A minibinder against a PIN domain-containing protein from Bacteroidales

The binder covers a largely helical surface of its target, a PIN domain-containing protein from Bacteroidales. Nonpolar side chains lie across this surface, with acidic residues and stretches of loop around them.

Target sequence: MEIIVNDTNIFIDLHSIGLLDCLCELPYEIRTVDFVMAEISEPRQRGEMERLAAAGKIKVESFTPEELMEIVDEHSAVSGNLSIPDCSVCYYARKHGITLLTGDRQLRKYAEAEKLTVRGILFVFDELVAYSVVSSEVAAAKLKELYSINVRLPKSEIQRRIDLWDKAE

Starting binder, 67 residues: NDEEEEEVEEILERIIERLLKRAGGIEDPEERERELEKLERYLAVFFRQYPGLRELFEAVFRRFLRQ

Here is the predicted structure of the unmutated complex.
Amino acid sequence: MEIIVNDTNIFIDLHSIGLLDCLCELPYEIRTVDFVMAEISEPRQRGEMERLAAAGKIKVESFTPEELMEIVDEHSAVSGNLSIPDCSVCYYARKHGITLLTGDRQLRKYAEAEKLTVRGILFVFDELVAYSVVSSEVAAAKLKELYSINVRLPKSEIQRRIDLWDKAE
Amino acid sequence: NDEEEEEVEEILERIIERLLKRAGGIEDPEERERELEKLERYLAVFFRQYPGLRELFEAVFRRFLRQ
Repeated sequence: MEIIVNDTNIFIDLHSIGLLDCLCELPYEIRTVDFVMAEISEPRQRGEMERLAAAGKIKVESFTPEELMEIVDEHSAVSGNLSIPDCSVCYYARKHGITLLTGDRQLRKYAEAEKLTVRGILFVFDELVAYSVVSSEVAAAKLKELYSINVRLPKSEIQRRIDLWDKAE
Repeated sequence: NDEEEEEVEEILERIIERLLKRAGGIEDPEERERELEKLERYLAVFFRQYPGLRELFEAVFRRFLRQ
């Protein structure tokens, strides 16, 4: 069983296209940190995350004072490109040897330089189809919807998946 | 106990001072204000874990302003 630490961008994107509950149906232990929860300011998004946490579908981790100091020290050593929540997610993923799930390019670059395994939202789509949590048709429709909201995603990788999933029967 | 609580408070005080010093070093007033708002959100996480931290934050913040 793979443990995935999720950042704010993944939760926001999945919520915006109605797939947040589906993420929690994957046979993974989904974890995040309290700093990530604190960054979610939109009330409906926060309410959904709190509901999933209360249901035990997402585990929200907190840090000891010593861990907080290490995170703050690490943040102080990093350029102004990464936030405290970014550093906390990397800290957790490194400490527990788990895959980091993020859509943030700067966070990905930092985490990969630290030898962490990093996955993005397209990995989530692939897994949802692979485990039959959503049909290929639904995945294609949702991926089109996501791209209309987030044009920074790699177009060729998106189009390849849409073409594949639209022709599946 | 009191000894363990004092050690926790010292660590948290140092954390608060570092975050305030970083935000206070920003020259652009609008950027500095945005960073202070972010800092408040992050500190709310600490407040939840350590209920006495609000008073500690206020004490540290007053010292920061006097510098």

The binder's first helix runs along target residues P65, L68, M69, V72, D73 and H75, while its second meets target D34, F35, L68, I84 and P85. All structures and binding effects described here are computed estimates that no experiment has tested. Each mutant carries one or more swaps in the binder and is compared with the parent, the best design up to that point.

The predicted affinity of R14K/L19Y/V45T comes out behind that of the parent. In the parent's first helix, R14 rests on target M69 and L19 on target V72 and I84, while V45 in the second helix covers target D34 and F35. The mutant cannot be placed reliably on the target. A bulky tyrosine or a polar threonine could disturb this packing, but no single swap can be blamed.

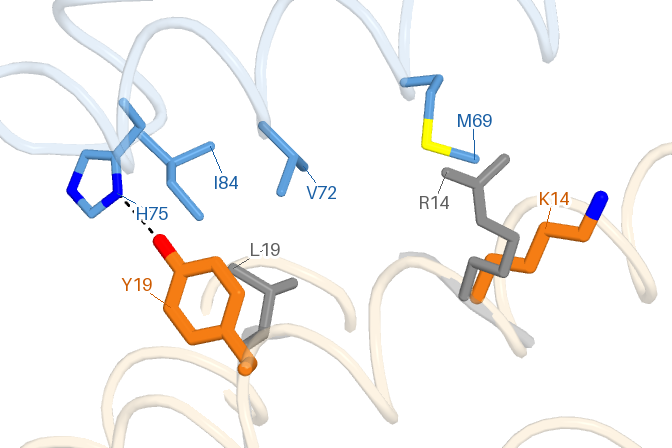
Binder swaps L19Y and R14K near target M69, V72, H75 and I84, with old side chains gray, new ones orange and target residues blue. Here and below, any dashes link polar atoms that lie close in one sampled model; the text counts only contacts that most of the models share.

The modeled effect of E40R/L53H on binding is positive. Neither position 40, in the second helix, nor position 53, in the following loop, touches the target steadily before or after, so contacts do not explain the gain. Replacing an acid with a base might suit this acidic target, though that is conjecture. Both swaps are carried forward.

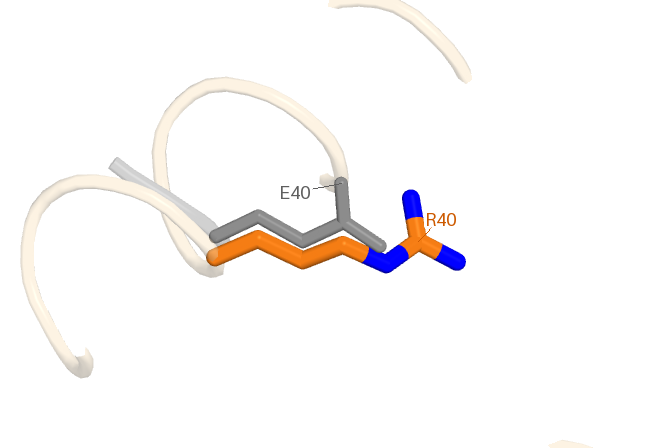
Binder swap E40R, with no target residue near enough to draw.

If the binder takes on I15V/I16V/E55A, its engagement with the target will likely be preserved. Valine is a carbon smaller than isoleucine, yet at position 15 it still reaches target L68 and M69. Its neighbor at 16 and position 55 in the third helix make no lasting contact in either form. The parent stays.

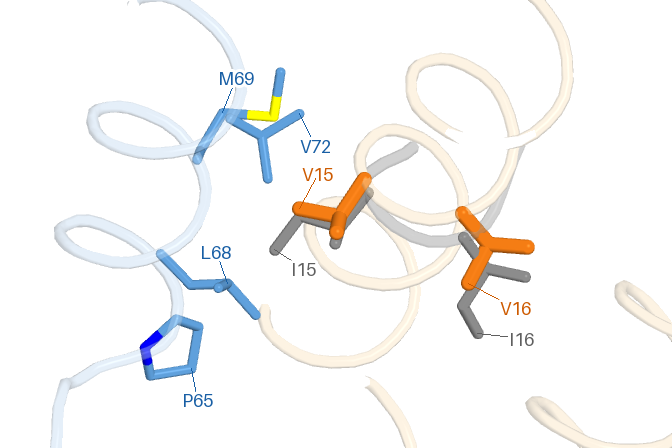
Binder swaps I15V and I16V, shown with target P65, L68, M69 and V72.

Under R22P/R41K, predicted affinity holds steady. Binder R22, late in the first helix, lies against target H75 and hydrogen-bonds to it, and proline gives all of this up. In the second helix, K41 keeps the arginine's contact with target A38 and adds a hydrogen bond to its backbone, while binder I15 gains target P65. The changes may offset each other, or may each matter little. Neither swap is kept.

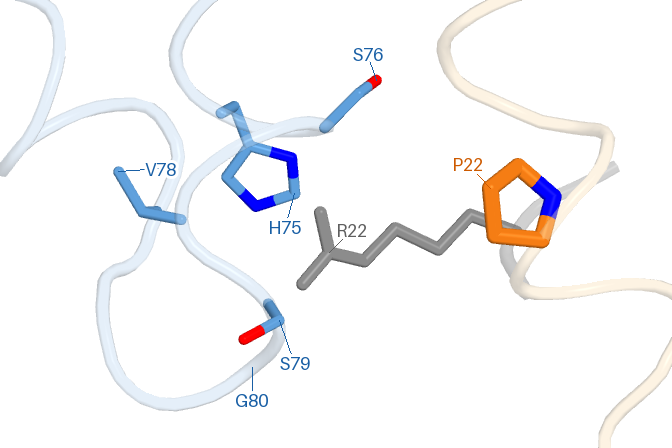
Binder swap R22P beside target H75, S76, V78, S79 and G80.

Against the parent, G52D likely ties on binding. This loop position has no steady contact with the target as glycine or as aspartate, which may be why the added charge is tolerated. Glycine remains.

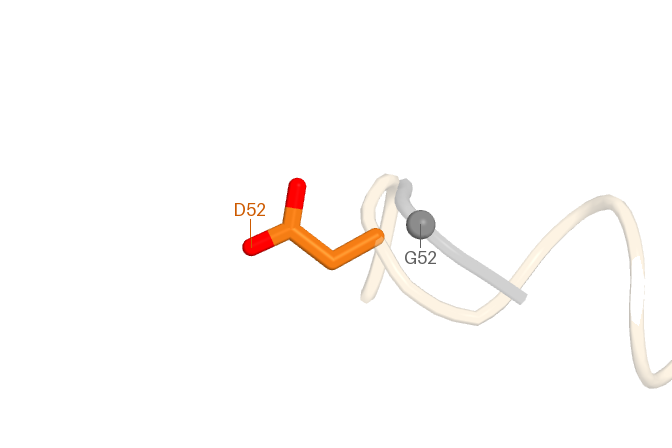
Binder swap G52D, with no target residue within drawing range.

The computed affinity of I15Q/F46M comes out behind. In the parent, I15 from the first helix and F46 from the second converge on target L68, with I15 also touching target M69. The mutant has no dependable bound structure. Glutamine's amide is a plausible misfit among these nonpolar groups, but the flexible methionine may contribute too, and both are dropped.

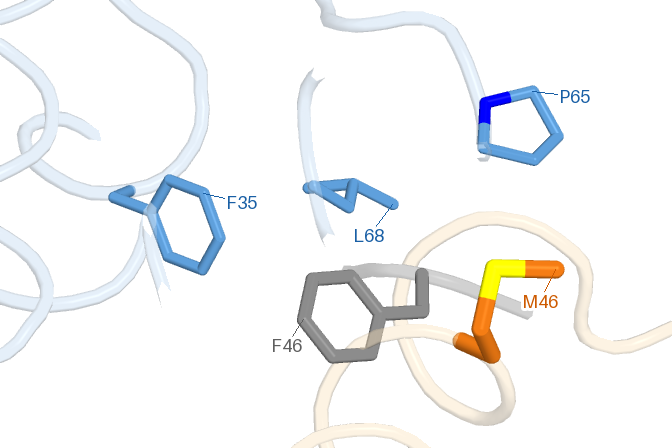
Binder swap F46M with target F35, P65 and L68.

The expected effect of R48K on binding is neutral. Binder R48, in the second helix, sits close to another positive charge, the target's R46. Lysine has no persistent target contact, but ending that close approach brings no evident benefit, so the repulsion is probably minor. The parent is unchanged.

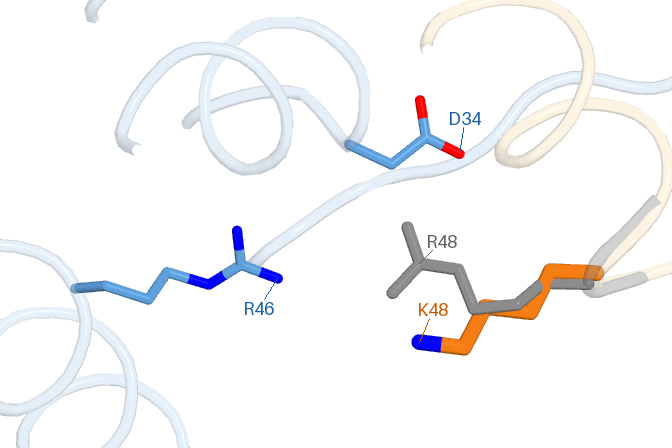
Binder swap R48K with target D34 and R46.

If the binder takes on I15V/R18K/L19M, its engagement will likely be enhanced. All three lie in the first helix. V15 still covers target L68 and M69, and K18, like the arginine before it, leans on target V72 and forms a salt bridge with target D73. M19 keeps target V72 but loses target I84. No new contact accounts for the gain. Since I15V also appeared in a mutant that tied, the other two are tempting explanations, but neither is isolated. All three enter the parent.

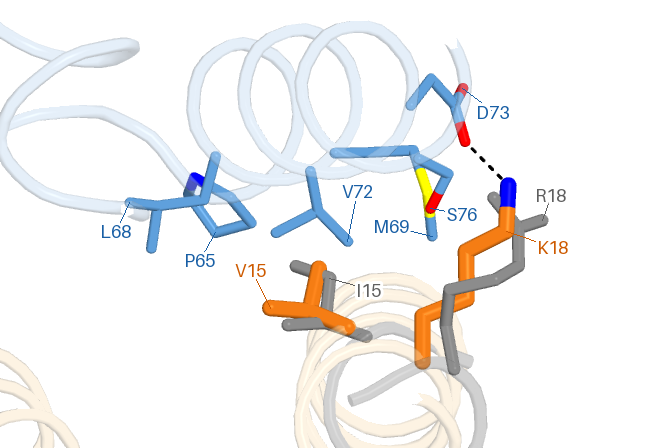
Binder swaps R18K and I15V with target P65, L68, M69, V72, D73 and S76.

Under Y50F, predicted affinity goes up. Tyrosine, in the loop after the second helix, lies on target P65 and hydrogen-bonds to the backbone of target F63. Phenylalanine gives up that bond and packs against both P65 and L68 of the target. Elsewhere, binder V15 reaches target V72 and binder R22 bonds to the backbone of target G80. Removing the hydroxyl seems to let the ring settle onto nonpolar surface, which here appears to be worth more than the hydrogen bond. F50 is retained.

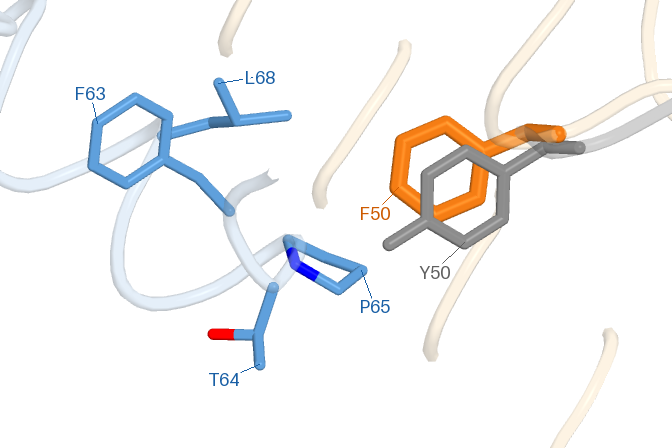
Binder swap Y50F with target F63, T64, P65 and L68.

Against the parent, R41E/F46H/Q49H likely loses on binding by a wide margin. Along the parent's second helix, R41 only grazes target A38, F46 contacts target F35 and L68, and Q49 hydrogen-bonds to target S62. Modeling finds no convincing placement for the mutant. A polar histidine between nonpolar partners is one possible cause, but the added acid and the change at 49 cannot be separated from it. None is kept.

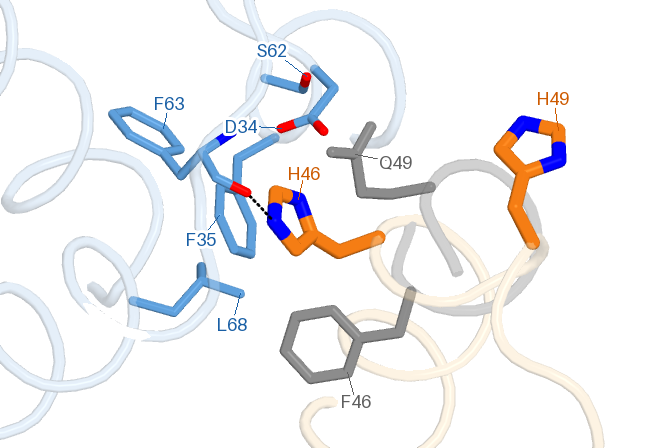
Binder swaps F46H and Q49H with target D34, F35, S62, F63 and L68.

The predicted affinity of I11T/Y42H/F46Y comes out far behind. Parent I11, in the first helix, spans target P65, E66 and M69, while Y42 covers target F35, I84 and P85, and F46 meets target F35 and L68. How the mutant would sit is uncertain. Each swap makes a packing residue more polar, and their combined cost in shed water may be too high. The parent stands.

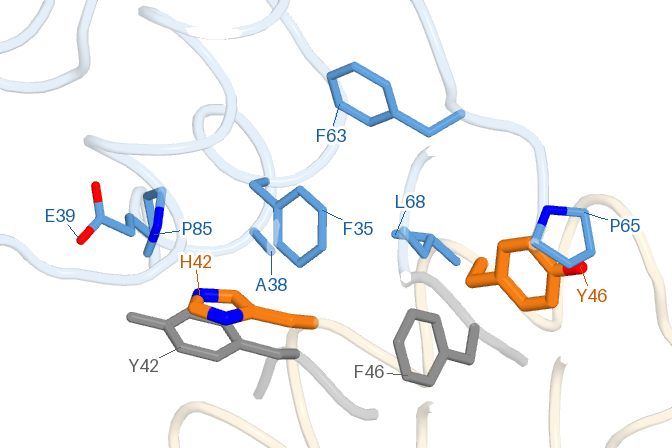
Binder swaps Y42H and F46Y with target F35, A38, E39, F63, P65, L68 and P85.

The modeled effect of Y42S on binding is negative. Serine still touches target F35 but is too short to reach target I84 and P85, and binder R48 again approaches the like charge of target R46. This single swap suggests that the tyrosine ring matters because it bridges several nonpolar residues. Y42 stays.

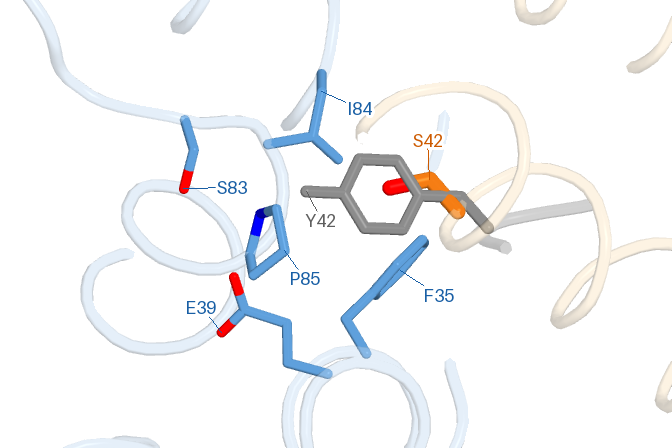
Binder swap Y42S with target F35, E39, S83, I84 and P85.

If the binder takes on F46L, its engagement will likely be enhanced. Leucine keeps the same target partners, F35 and L68, while binder R22 loses its bond to the backbone of target G80. The contacts offer no clear reason for the gain. A compact, branched, nonpolar side chain may simply fit better than a ring, a reading compatible with the earlier methionine, histidine and tyrosine mutants, though each carried other swaps. L46 joins the parent.

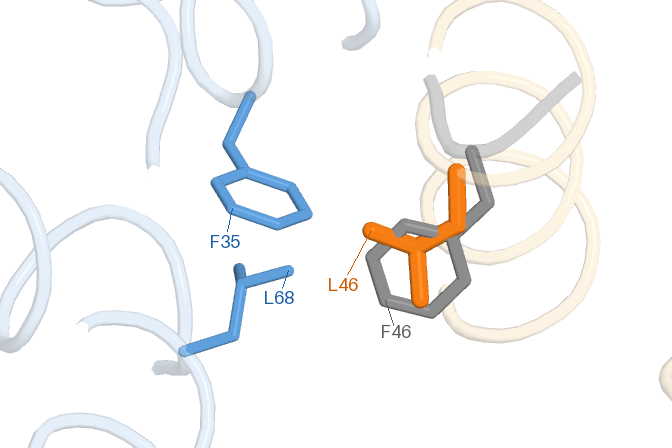
Binder swap F46L with target F35 and L68.

Under R22F, predicted affinity holds steady. The parent's arginine hydrogen-bonds to target H75 and to the backbone of target H75, V78 and L82, whereas phenylalanine only rests against H75. Binder Y42 also loses a hydrogen bond to target E39, and binder L46 slips off target F35. Together with the earlier proline mutant, this suggests that the arginine's bonds add little net strength, perhaps because water competes for them. R22 remains in place.

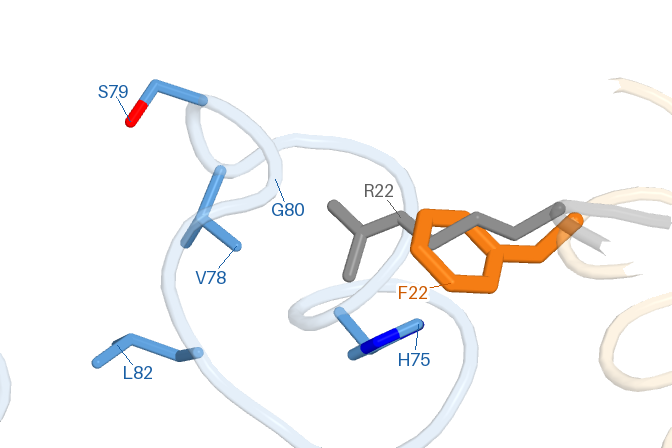
Binder swap R22F with target H75, V78, S79, G80 and L82.

Against the parent, R22F/Y42D likely loses heavily on binding. F22 again keeps only its contact with target H75. D42 still touches target F35, I84 and P85, but loses the tyrosine's packing and hydrogen bond with target E39, and binder K18 packs less against target D73. Because R22F alone ties, the loss points to Y42D. Aspartate probably pays for holding a charge against nonpolar surface and near the acidic E39. The pair is discarded.

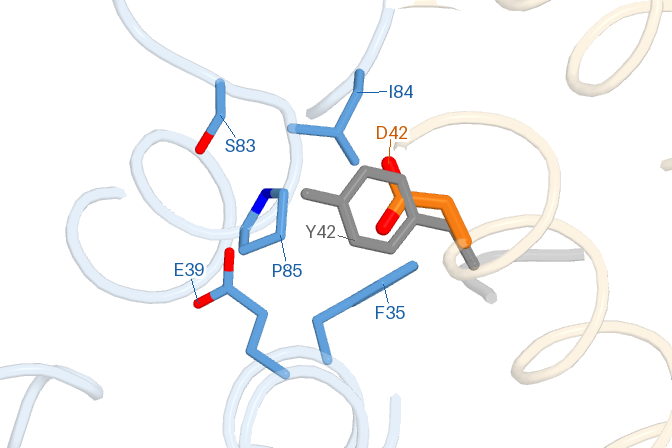
Binder swap Y42D with target F35, E39, S83, I84 and P85.

The computed affinity of F50A comes out far behind. Alanine has no steady hold on target P65 or L68, both covered by the phenylalanine, and binder L46 loses target F35. Read alongside Y50F, this implies that the position needs nonpolar bulk, which may also help seat the neighboring helix. F50 stays.

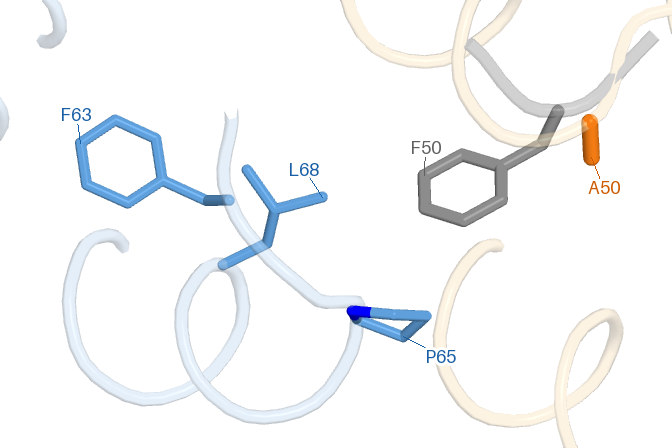
Binder swap F50A with target F63, P65 and L68.

The expected effect of V8N on binding is neutral. Asparagine touches target P65 as valine does, although binder R22 loses its bond to the backbone of target L82 and binder L46 loses target F35. Early in the first helix, this position may be exposed enough to accept a polar group. The swap is not adopted.

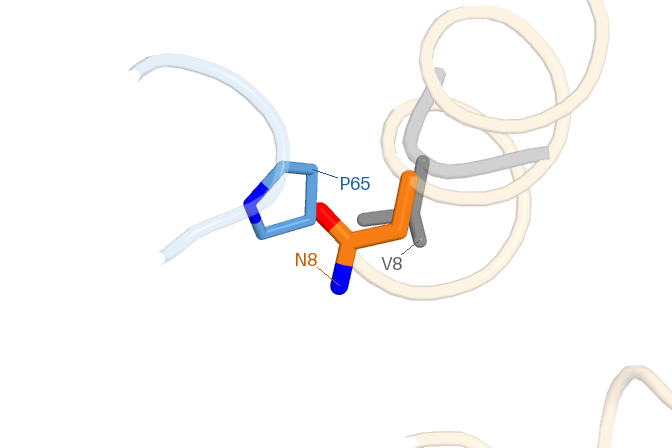
Binder swap V8N beside target P65.

The best design overall is the last parent, which carries I15V/R18K/L19M/E40R/F46L/Y50F/L53H. It is predicted to bind far better than the starting binder, and its modeled interface is well defined.

Final binder: NDEEEEEVEEILERVIEKMLKRAGGIEDPEERERELEKLRRYLAVLFRQFPGHRELFEAVFRRFLRQ

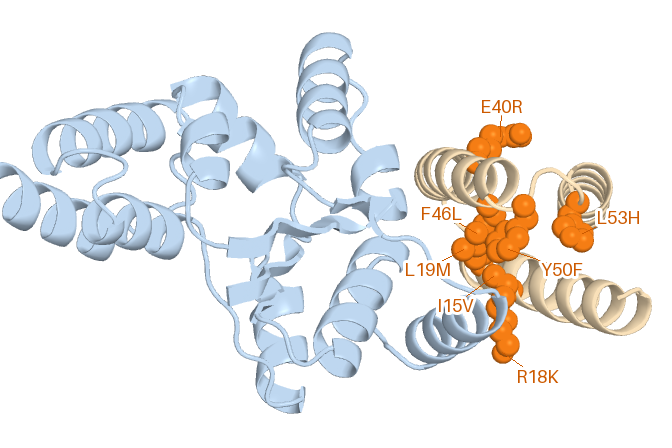
The whole final complex, with the target pale blue, the binder pale orange and side chains that differ from the start as orange spheres.

The predictions favor a binder that covers the target's nonpolar surface with well-fitted side chains. The clearest preferences are at binder positions 42, 46 and 50: tyrosine at 42 across target F35, I84 and P85, leucine rather than phenylalanine at 46 against target F35 and L68, and phenylalanine rather than tyrosine at 50 over target P65 and L68. With less direct support, they favor nonpolar residues at binder 11, 15 and 19 along target P65, L68, M69 and V72, and a basic residue at 18 opposite target D73. Binder positions 8, 22, 48 and 52 tolerate the replacements tried, while R40 and H53 help as a pair for reasons the contacts leave open.

The changes to avoid, on these predictions, are shrinking the rings at binder 42 and 50, placing an acid at 42 and, more tentatively, putting polar groups at 11, 15 or 46. Hydrogen bonds at the margins appear to count for less than close nonpolar packing at the center.